# Editing a nanobody against GreB

The surface our nanobody covers on transcription elongation factor GreB has two parts: a helix with exposed hydrophobic side chains and, beside it, the edge of a strand.

Here is the target: MFKKLLTDDEFSRFQFFLALNPDYGEVIPETGGLRKVRWVSGGKGKRAGVRVIYFHQVKHYEIRLLLIYRKGIKDDLSPQEKAMLRLLNTRW

And here is the starting nanobody: EVQLVESGGGLVQTGDSLRLSCAASGSEWQFHHYAWFRQAPGKQRELVARVDPQWRIHYADFAKVRFTISRDTAKQTVYLQMSSLRPEDTAVYYCAVFTSYIVYWGQGTQVTVSS

Backbone model:
Amino acid sequence: MFKKLLTDDEFSRFQFFLALNPDYGEVIPETGGLRKVRWVSGGKGKRAGVRVIYFHQVKHYEIRLLLIYRKGIKDDLSPQEKAMLRLLNTRW
Amino acid sequence: EVQLVESGGGLVQTGDSLRLSCAASGSEWQFHHYAWFRQAPGKQRELVARVDPQWRIHYADFAKVRFTISRDTAKQTVYLQMSSLRPEDTAVYYCAVFTSYIVYWGQGTQVTVSS
Repeated sequence: MFKKLLTDDEFSRFQFFLALNPDYGEVIPETGGLRKVRWVSGGKGKRAGVRVIYFHQVKHYEIRLLLIYRKGIKDDLSPQEKAMLRLLNTRW
Repeated sequence: EVQLVESGGGLVQTGDSLRLSCAASGSEWQFHHYAWFRQAPGKQRELVARVDPQWRIHYADFAKVRFTISRDTAKQTVYLQMSSLRPEDTAVYYCAVFTSYIVYWGQGTQVTVSS
């Protein structure tokens, strides 16, 4: 899924970036602590970046990548989408 | 669920060597790539070495000559061999492993190098 929007190299660099900066993304209200981050890699300005929704599970030393999509398709998560992602993360 | 435990740190003298180990537990040892990073007090976390999904190795400049990252597939263990240690190598060392959708790391192992 994530590989369709990013090459393996782009995805790997994003994962390393998050490992170094686990709290970089902005906390999304009413989601139980999910974060969003915009990632632009590869070509300069030839395409919109991606938005990644993730969770930093501090107690278990992990980051969970929940959703990735192209910028411009969706500006904000709907209340229904927030509820679904919260449930998915809770039952992870 | 994967749990990582780093070990092998300690107090050593300048010029000494240490071998850090990172053991992963879990039903599926399917990590595509892995890394070591470190964090000294009051400093940002920084990359030491990584192996990408295509098995290419990258070292930070300070580590290129003195450190070697490796993996023992039979033991599900990742290593960092450190030689010619210096006081500036003092830090907590963390290993990280990566799946398609999860980044894992351990609690770290302290390395302290006295002059």

Numbering runs sequentially along each chain, with no antibody scheme. The binder's CDR3 and framework W105 pair their backbone with target Y61, I63 and L65, while binder H33, A35, F37 and F98 cover the helix between target S12 and L20. Each round edits the current lead, our best design so far. Every structure and outcome here is a computational estimate, and none has been measured.

## Round 1: Q54->Y/Y101->R

Binder Q54, in CDR2, only grazes target D9. Y101, in CDR3, rests on target F2 and pairs its backbone with target L65. Against the starting design, this variant roughly ties on predicted affinity, so we keep neither edit. The new tyrosine meets target D8 and D9, and the arginine trades target F2 for W92, with no apparent net benefit.

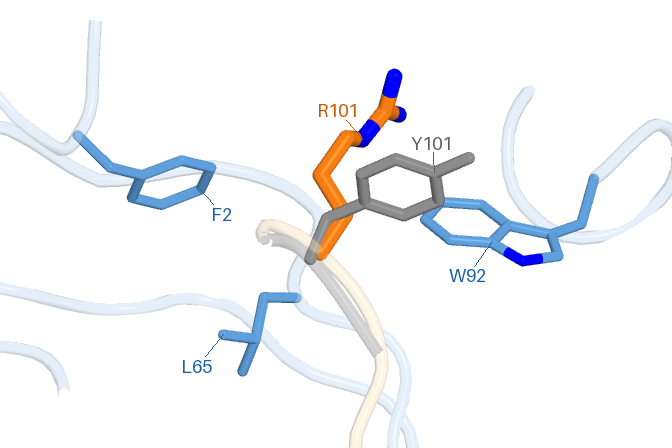
Y101->R is shown near target F2, L65 and W92, with the old side chain gray, the new one orange and target residues blue. In every panel, a dashed line is a polar contact in that particular model; the discussion ignores those that don't recur across predictions.

## Round 2: I102->R

Binder I102, in CDR3, lies against target W92. From what the model says, I102->R likely enhances binding, and this variant becomes the current lead. Arginine keeps that contact and adds a salt bridge to target E62, while binder H33 gains a hydrogen bond to target S12. A long stem with a charged tip plausibly serves both the ring and the acid.

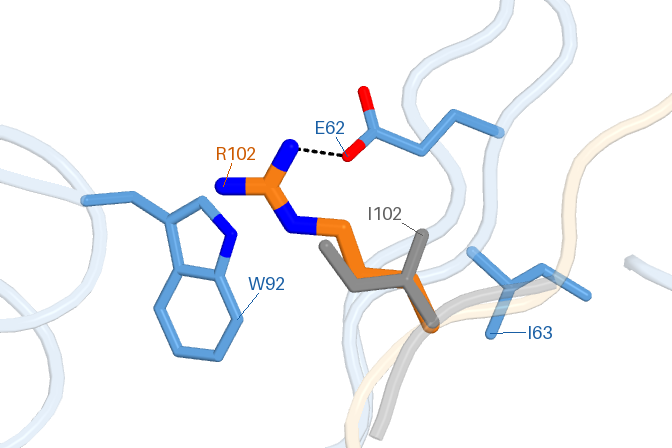
I102->R appears beside target E62, I63 and W92.

## Round 3: F98->L/Y101->G

In CDR3, F98 covers target Q15, F16 and A19, and the Y101 ring now touches target F2 and W92. Should these edits be adopted, the target is expected to be held far more weakly. The model cannot place this binder reliably, so we have no contacts to read. Removing two aromatic rings may cost too much packing.

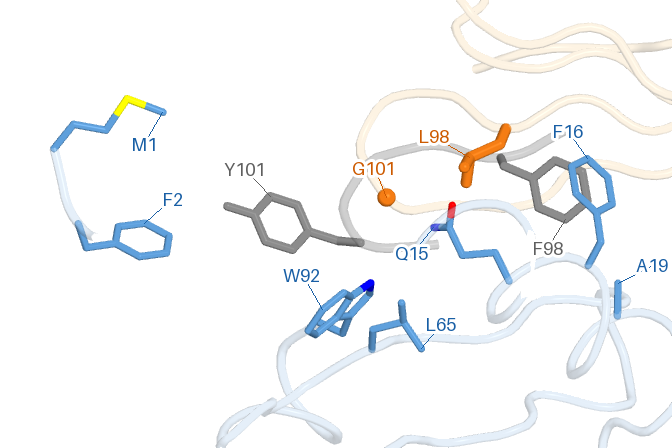
F98->L/Y101->G is shown with target F2, Q15, F16, A19 and W92.

## Round 4: Y101->R

Arginine alone now replaces binder Y101, with its contacts to target F2, L65 and W92. Against the current lead, the variant wins on predicted affinity, and we carry it forward. R101 retains target L65 and W92, and binder H33 loses its hydrogen bond to target Q15, which hardly explains a gain. The difference from round 1 could reflect having R102 or lacking Q54->Y.

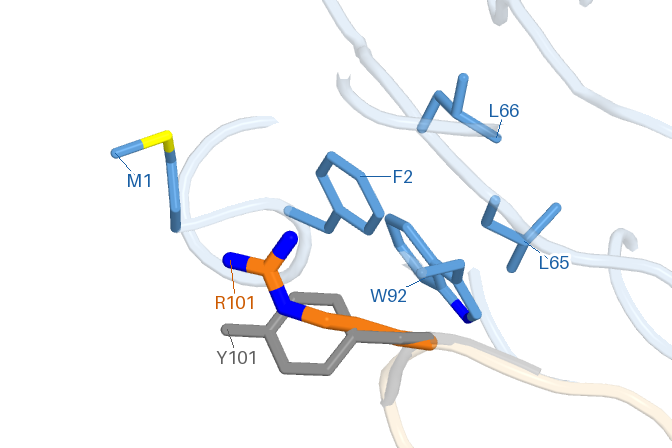
Y101->R appears among target F2, L65 and W92.

## Round 5: F98->Y/Y104->W

Binder F98 sits on target Q15, F16 and A19, and Y104, in CDR3, leans on target E62. The model says this pair likely diminishes binding. W104 still meets target E62, but Y98 loses target A19, and binder R56 loses a salt bridge to target D9. The larger rings may shift the fit, though we cannot separate their effects.

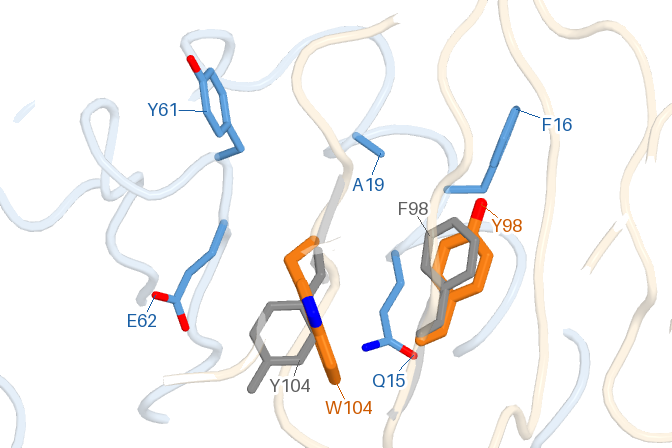
F98->Y/Y104->W is drawn with target Q15, F16, A19 and E62.

## Round 6: H33->Y/T99->Q

H33, in CDR1, touches target S12, and the backbone of T99, in CDR3, hydrogen-bonds to target Q15. With both edits, we expect the target to be held much more weakly. Y33 keeps its neighbor, but Q99 finds no lasting partner. The missing hydrogen bond is one possible cause.

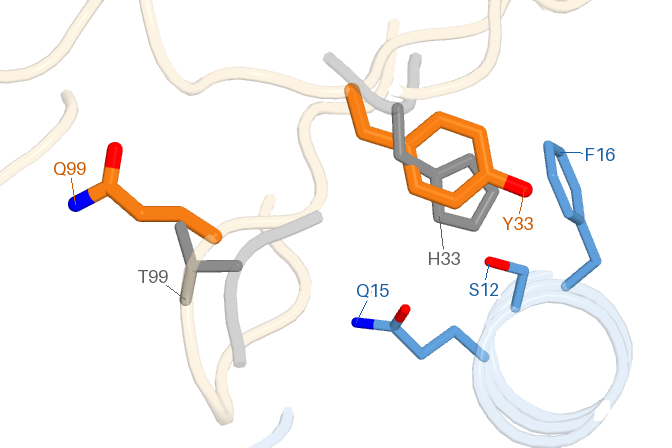
H33->Y/T99->Q appears near target S12, Q15 and F16.

## Round 7: F98->L

This time only binder F98 changes, taking its ring off target Q15, F16 and A19. The variant loses heavily to the current lead on predicted affinity. No dependable model of the complex emerges, suggesting that this version of the binder relies on the ring.

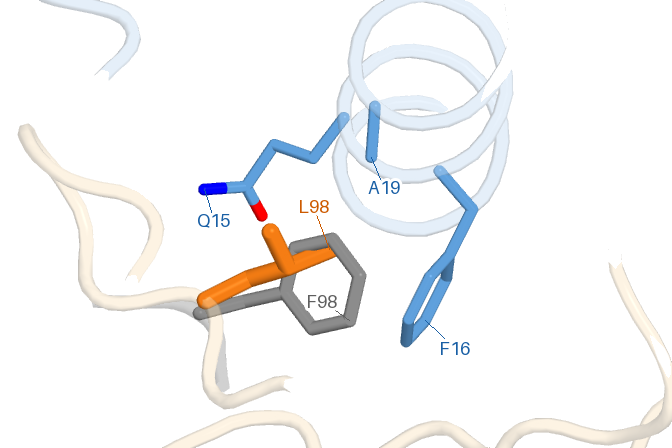
F98->L is shown against target Q15, F16 and A19.

## Round 8: A35->T/Y104->R

A35, in CDR1, touches target F16, and binder Y104 rests on target E62. According to the model, these edits likely enhance binding, and both enter the current lead. T35 stays on target F16, joined by binder H33, while R104 makes a second salt bridge to target E62. Charge pairing is an attractive explanation, but the threonine may contribute too.

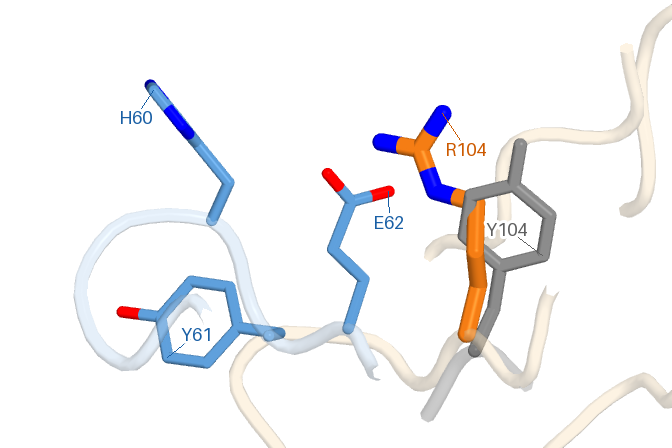
Y104->R appears beside target H60, Y61 and E62.

## Round 9: R104->E

This edit reverses the charge of binder R104, which pairs with target E62. Should it be adopted, the target is predicted to be held far more weakly. Two acids now face each other, and binder T35 loses target F16. Repulsion replacing attraction is the likely reason.

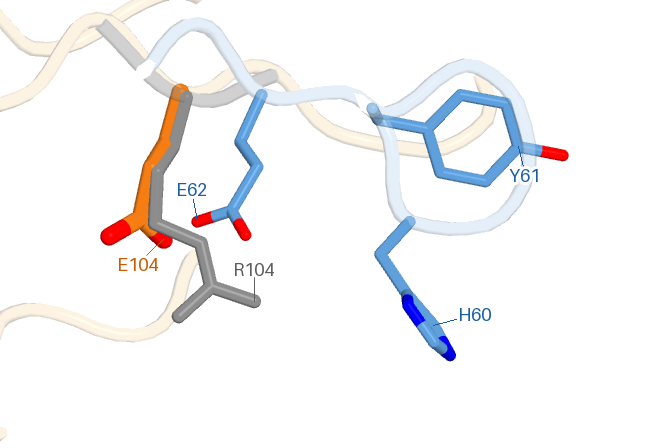
R104->E is drawn with target H60, Y61 and E62.

## Round 10: T35->V/F98->L

Binder T35 and F98 share target F16, and F98 also reaches target Q15 and A19. On computed affinity, the variant about ties with the current lead, which stays. V35 keeps target F16, while L98 holds only target Q15. Either valine compensates, or the binder now depends less on the ring.

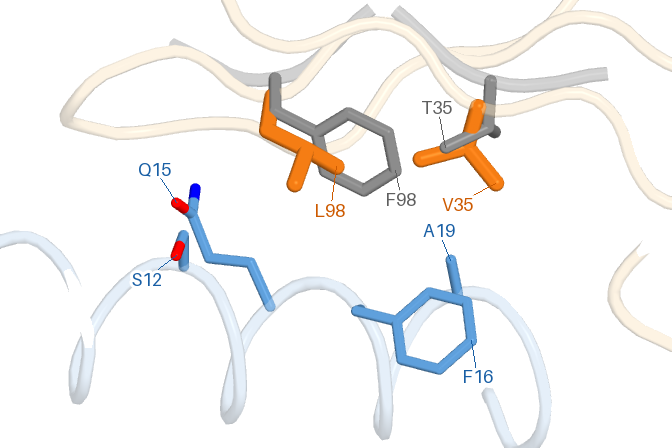
T35->V/F98->L appears with target S12, Q15, F16 and A19.

## Round 11: R102->K/V103->G

Binder R102 engages target E62 and W92. Its CDR3 neighbor V103 touches target Q15 and pairs its backbone with target I63. By the model's account, these edits likely diminish binding sharply. Lysine preserves the salt bridge and glycine the backbone bond, but valine's packing disappears, and binder H33, R50 and F98 all leave target F16. A more flexible loop may loosen the hold on the helix.

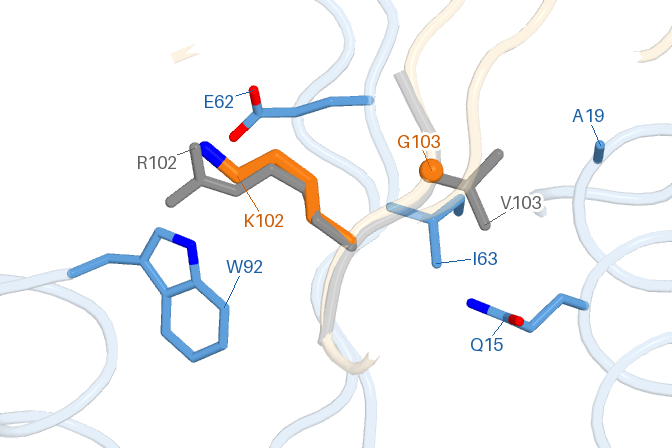
R102->K/V103->G is shown among target Q15, E62, I63 and W92.

## Round 12: R101->G

Binder R101 lies on target W92 and bonds to the backbone of target L65. With glycine here, the modelled hold on the target is far weaker. The backbone bond survives, but the tryptophan contact goes. The side chain probably supplies useful packing, and glycine may also make the strand harder to order.

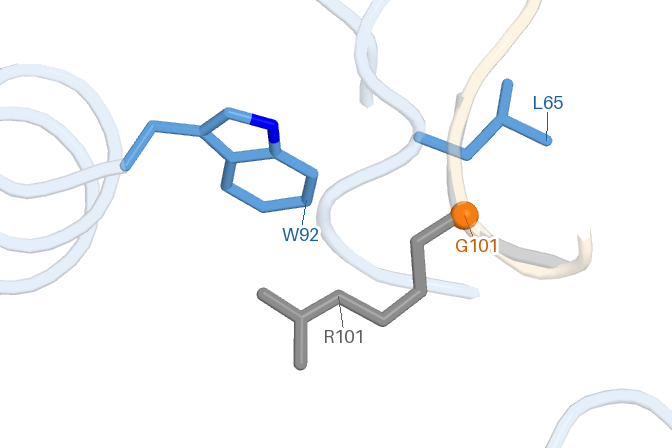
R101->G appears next to target L65 and W92.

## Round 13: T35->P/R101->L

Binder T35 meets target F16, and R101 meets target L65 and W92. Against the current lead, this variant loses by a wide margin on predicted affinity. Leucine keeps arginine's contacts, whereas P35 has no stable contact. Proline may distort its strand, though the lost charge at position 101 could also matter.

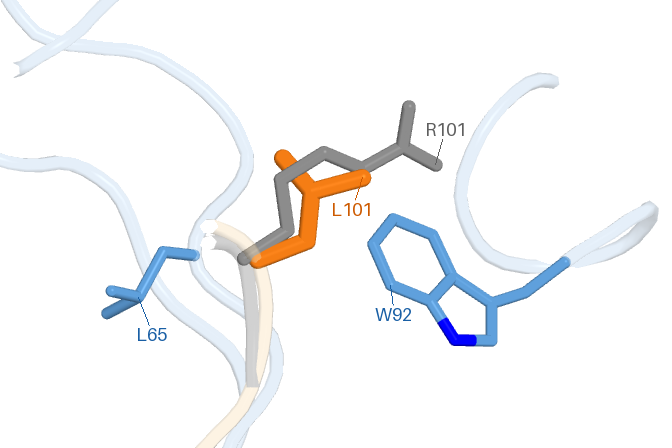
R101->L is drawn beside target L65 and W92.

## Round 14: V103->R

Binder V103 sits against target Q15, its backbone paired with target I63. From what the model says, V103->R likely diminishes binding greatly. The predicted placement is too uncertain to inspect. Perhaps a long, charged side chain cannot fit where helix and strand meet.

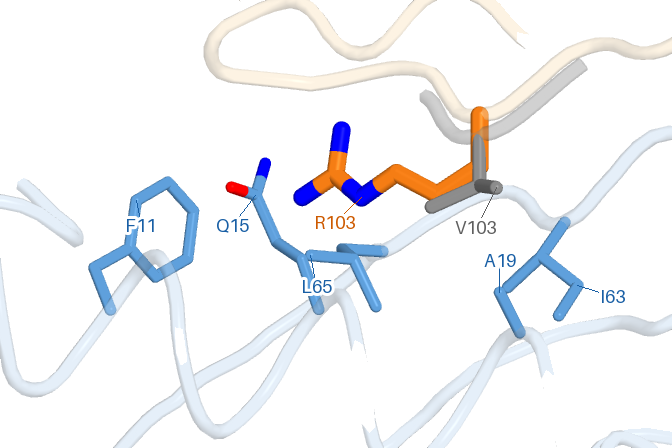
V103->R appears among target F11, Q15, A19, I63 and L65.

## Round 15: F98->Q/R102->Y

Binder F98 covers target Q15, F16 and A19, while R102 spans target E62 and W92. Should we adopt both edits, the predicted grip will be much weaker. Q98 hydrogen-bonds to the backbone of target S12 but loses target A19, and Y102 only brushes the surface. Losing the salt bridge plausibly accounts for part of the drop.

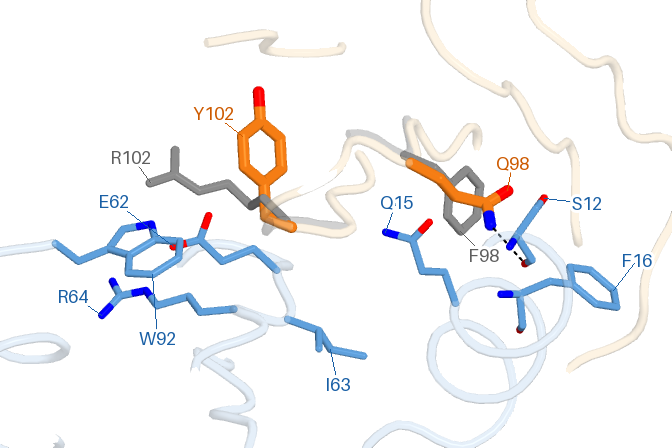
F98->Q/R102->Y is shown with target S12, Q15, F16, E62 and W92.

## Round 16: R102->K

Lysine alone now replaces binder R102 at target E62 and W92. The variant loses to the current lead on computed affinity. Both contacts persist, salt bridge included, so they do not explain the result, though arginine's broad, flat tip may fit better. The larger loss in round 11 points to an added cost from V103->G.

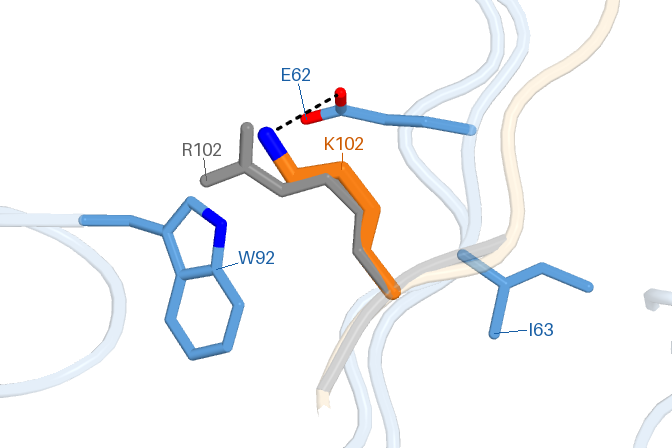
R102->K appears beside target E62, I63 and W92.

## Round 17: F98->L

Binder F98 still covers target Q15, F16 and A19, now in a design carrying T35 and R104. The model says F98->L likely has little effect on binding, and we keep phenylalanine. Leucine settles on target S12, Q15 and F16. Compare round 7: the round 8 edits seem to make leucine tolerable, without any need for V35.

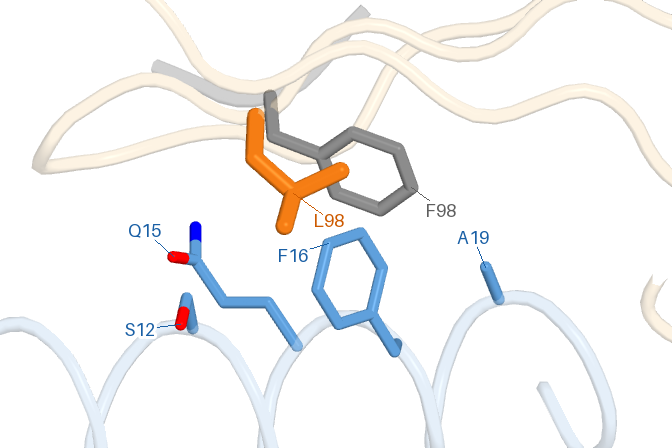
F98->L is drawn with target S12, Q15, F16 and A19.

## Round 18: R50->N/S100->N

R50, in CDR2, rests on target F16, close to the like charge of target R13. S100, in CDR3, skims target F11, Q15 and L65. With these edits, the target is expected to be held far more weakly. N50 has no consistent contact, N100 remains marginal, and binder H33 leaves target F16. Lost packing may outweigh any relief from repulsion.

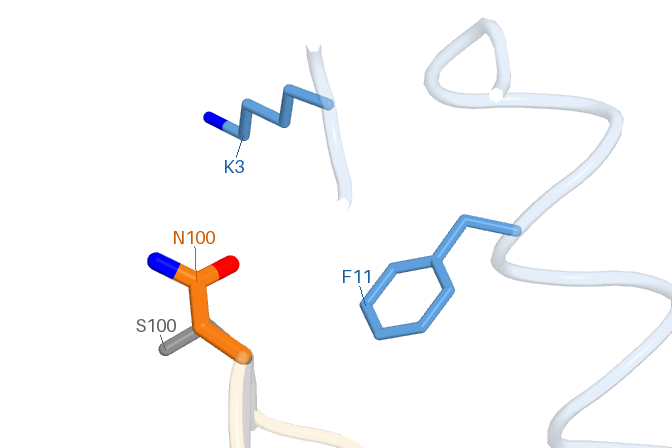
S100->N appears near target K3 and F11.

## Round 19: T99->Y

Binder T99 hydrogen-bonds through its backbone to target Q15. Against the current lead, T99->Y loses on predicted affinity. Binder S100 takes over that bond, but H33 and R50 come away from target F16. The bulky ring probably displaces the loop.

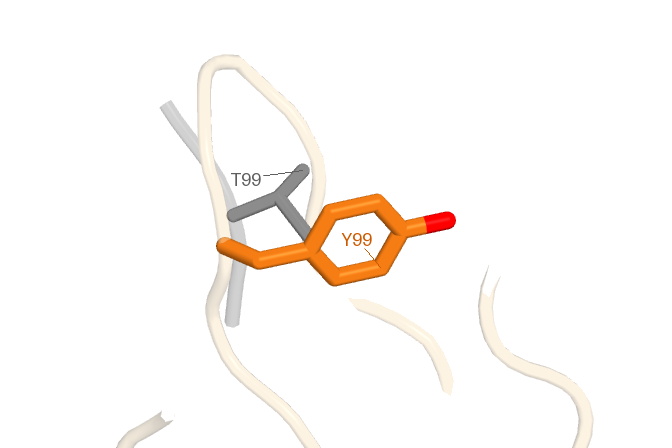
T99->Y is shown with no target residue near enough to draw.

## What the predictions favor

The best design comes from round 8 and carries A35->T/Y101->R/I102->R/Y104->R. It is predicted to bind far better than the start, with a confidently modelled interface.

Here is its sequence: EVQLVESGGGLVQTGDSLRLSCAASGSEWQFHHYTWFRQAPGKQRELVARVDPQWRIHYADFAKVRFTISRDTAKQTVYLQMSSLRPEDTAVYYCAVFTSRRVRWGQGTQVTVSS

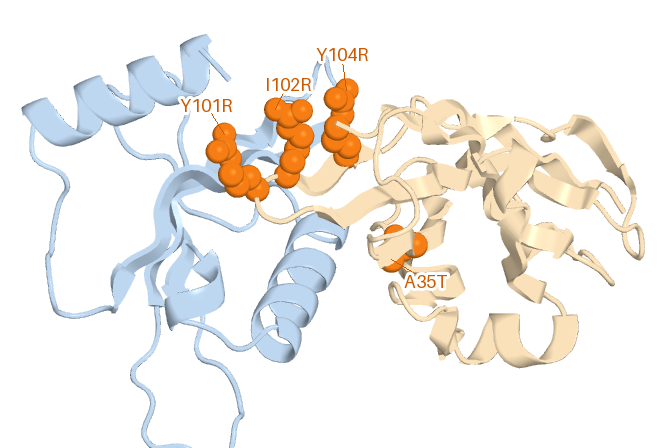
The final complex shows the target in pale blue, the binder in pale orange and the side chains from A35->T/Y101->R/I102->R/Y104->R as orange spheres.

Along the strand, the predictions favor backbone pairing from binder positions 101, 103 and 105 to target L65, I63 and Y61. They favor arginines at binder 102 and 104 around target E62, with lysine an inferior substitute at 102, and another arginine at 101 against target W92.

On the helix, they favor keeping target F16 covered by binder H33, T35, R50 and F98. Phenylalanine is the dependable choice at 98, with leucine matching it only once the round 8 edits have been made. Compact, branched side chains suit binder 99 and 103, where threonine and valine fare best.

The predictions argue against an acid at binder 104, glycine at 101, arginine at 103 and bulk at 99. On the less certain evidence of paired edits, they also discourage glycine at 103, proline at 35 and shortening R50.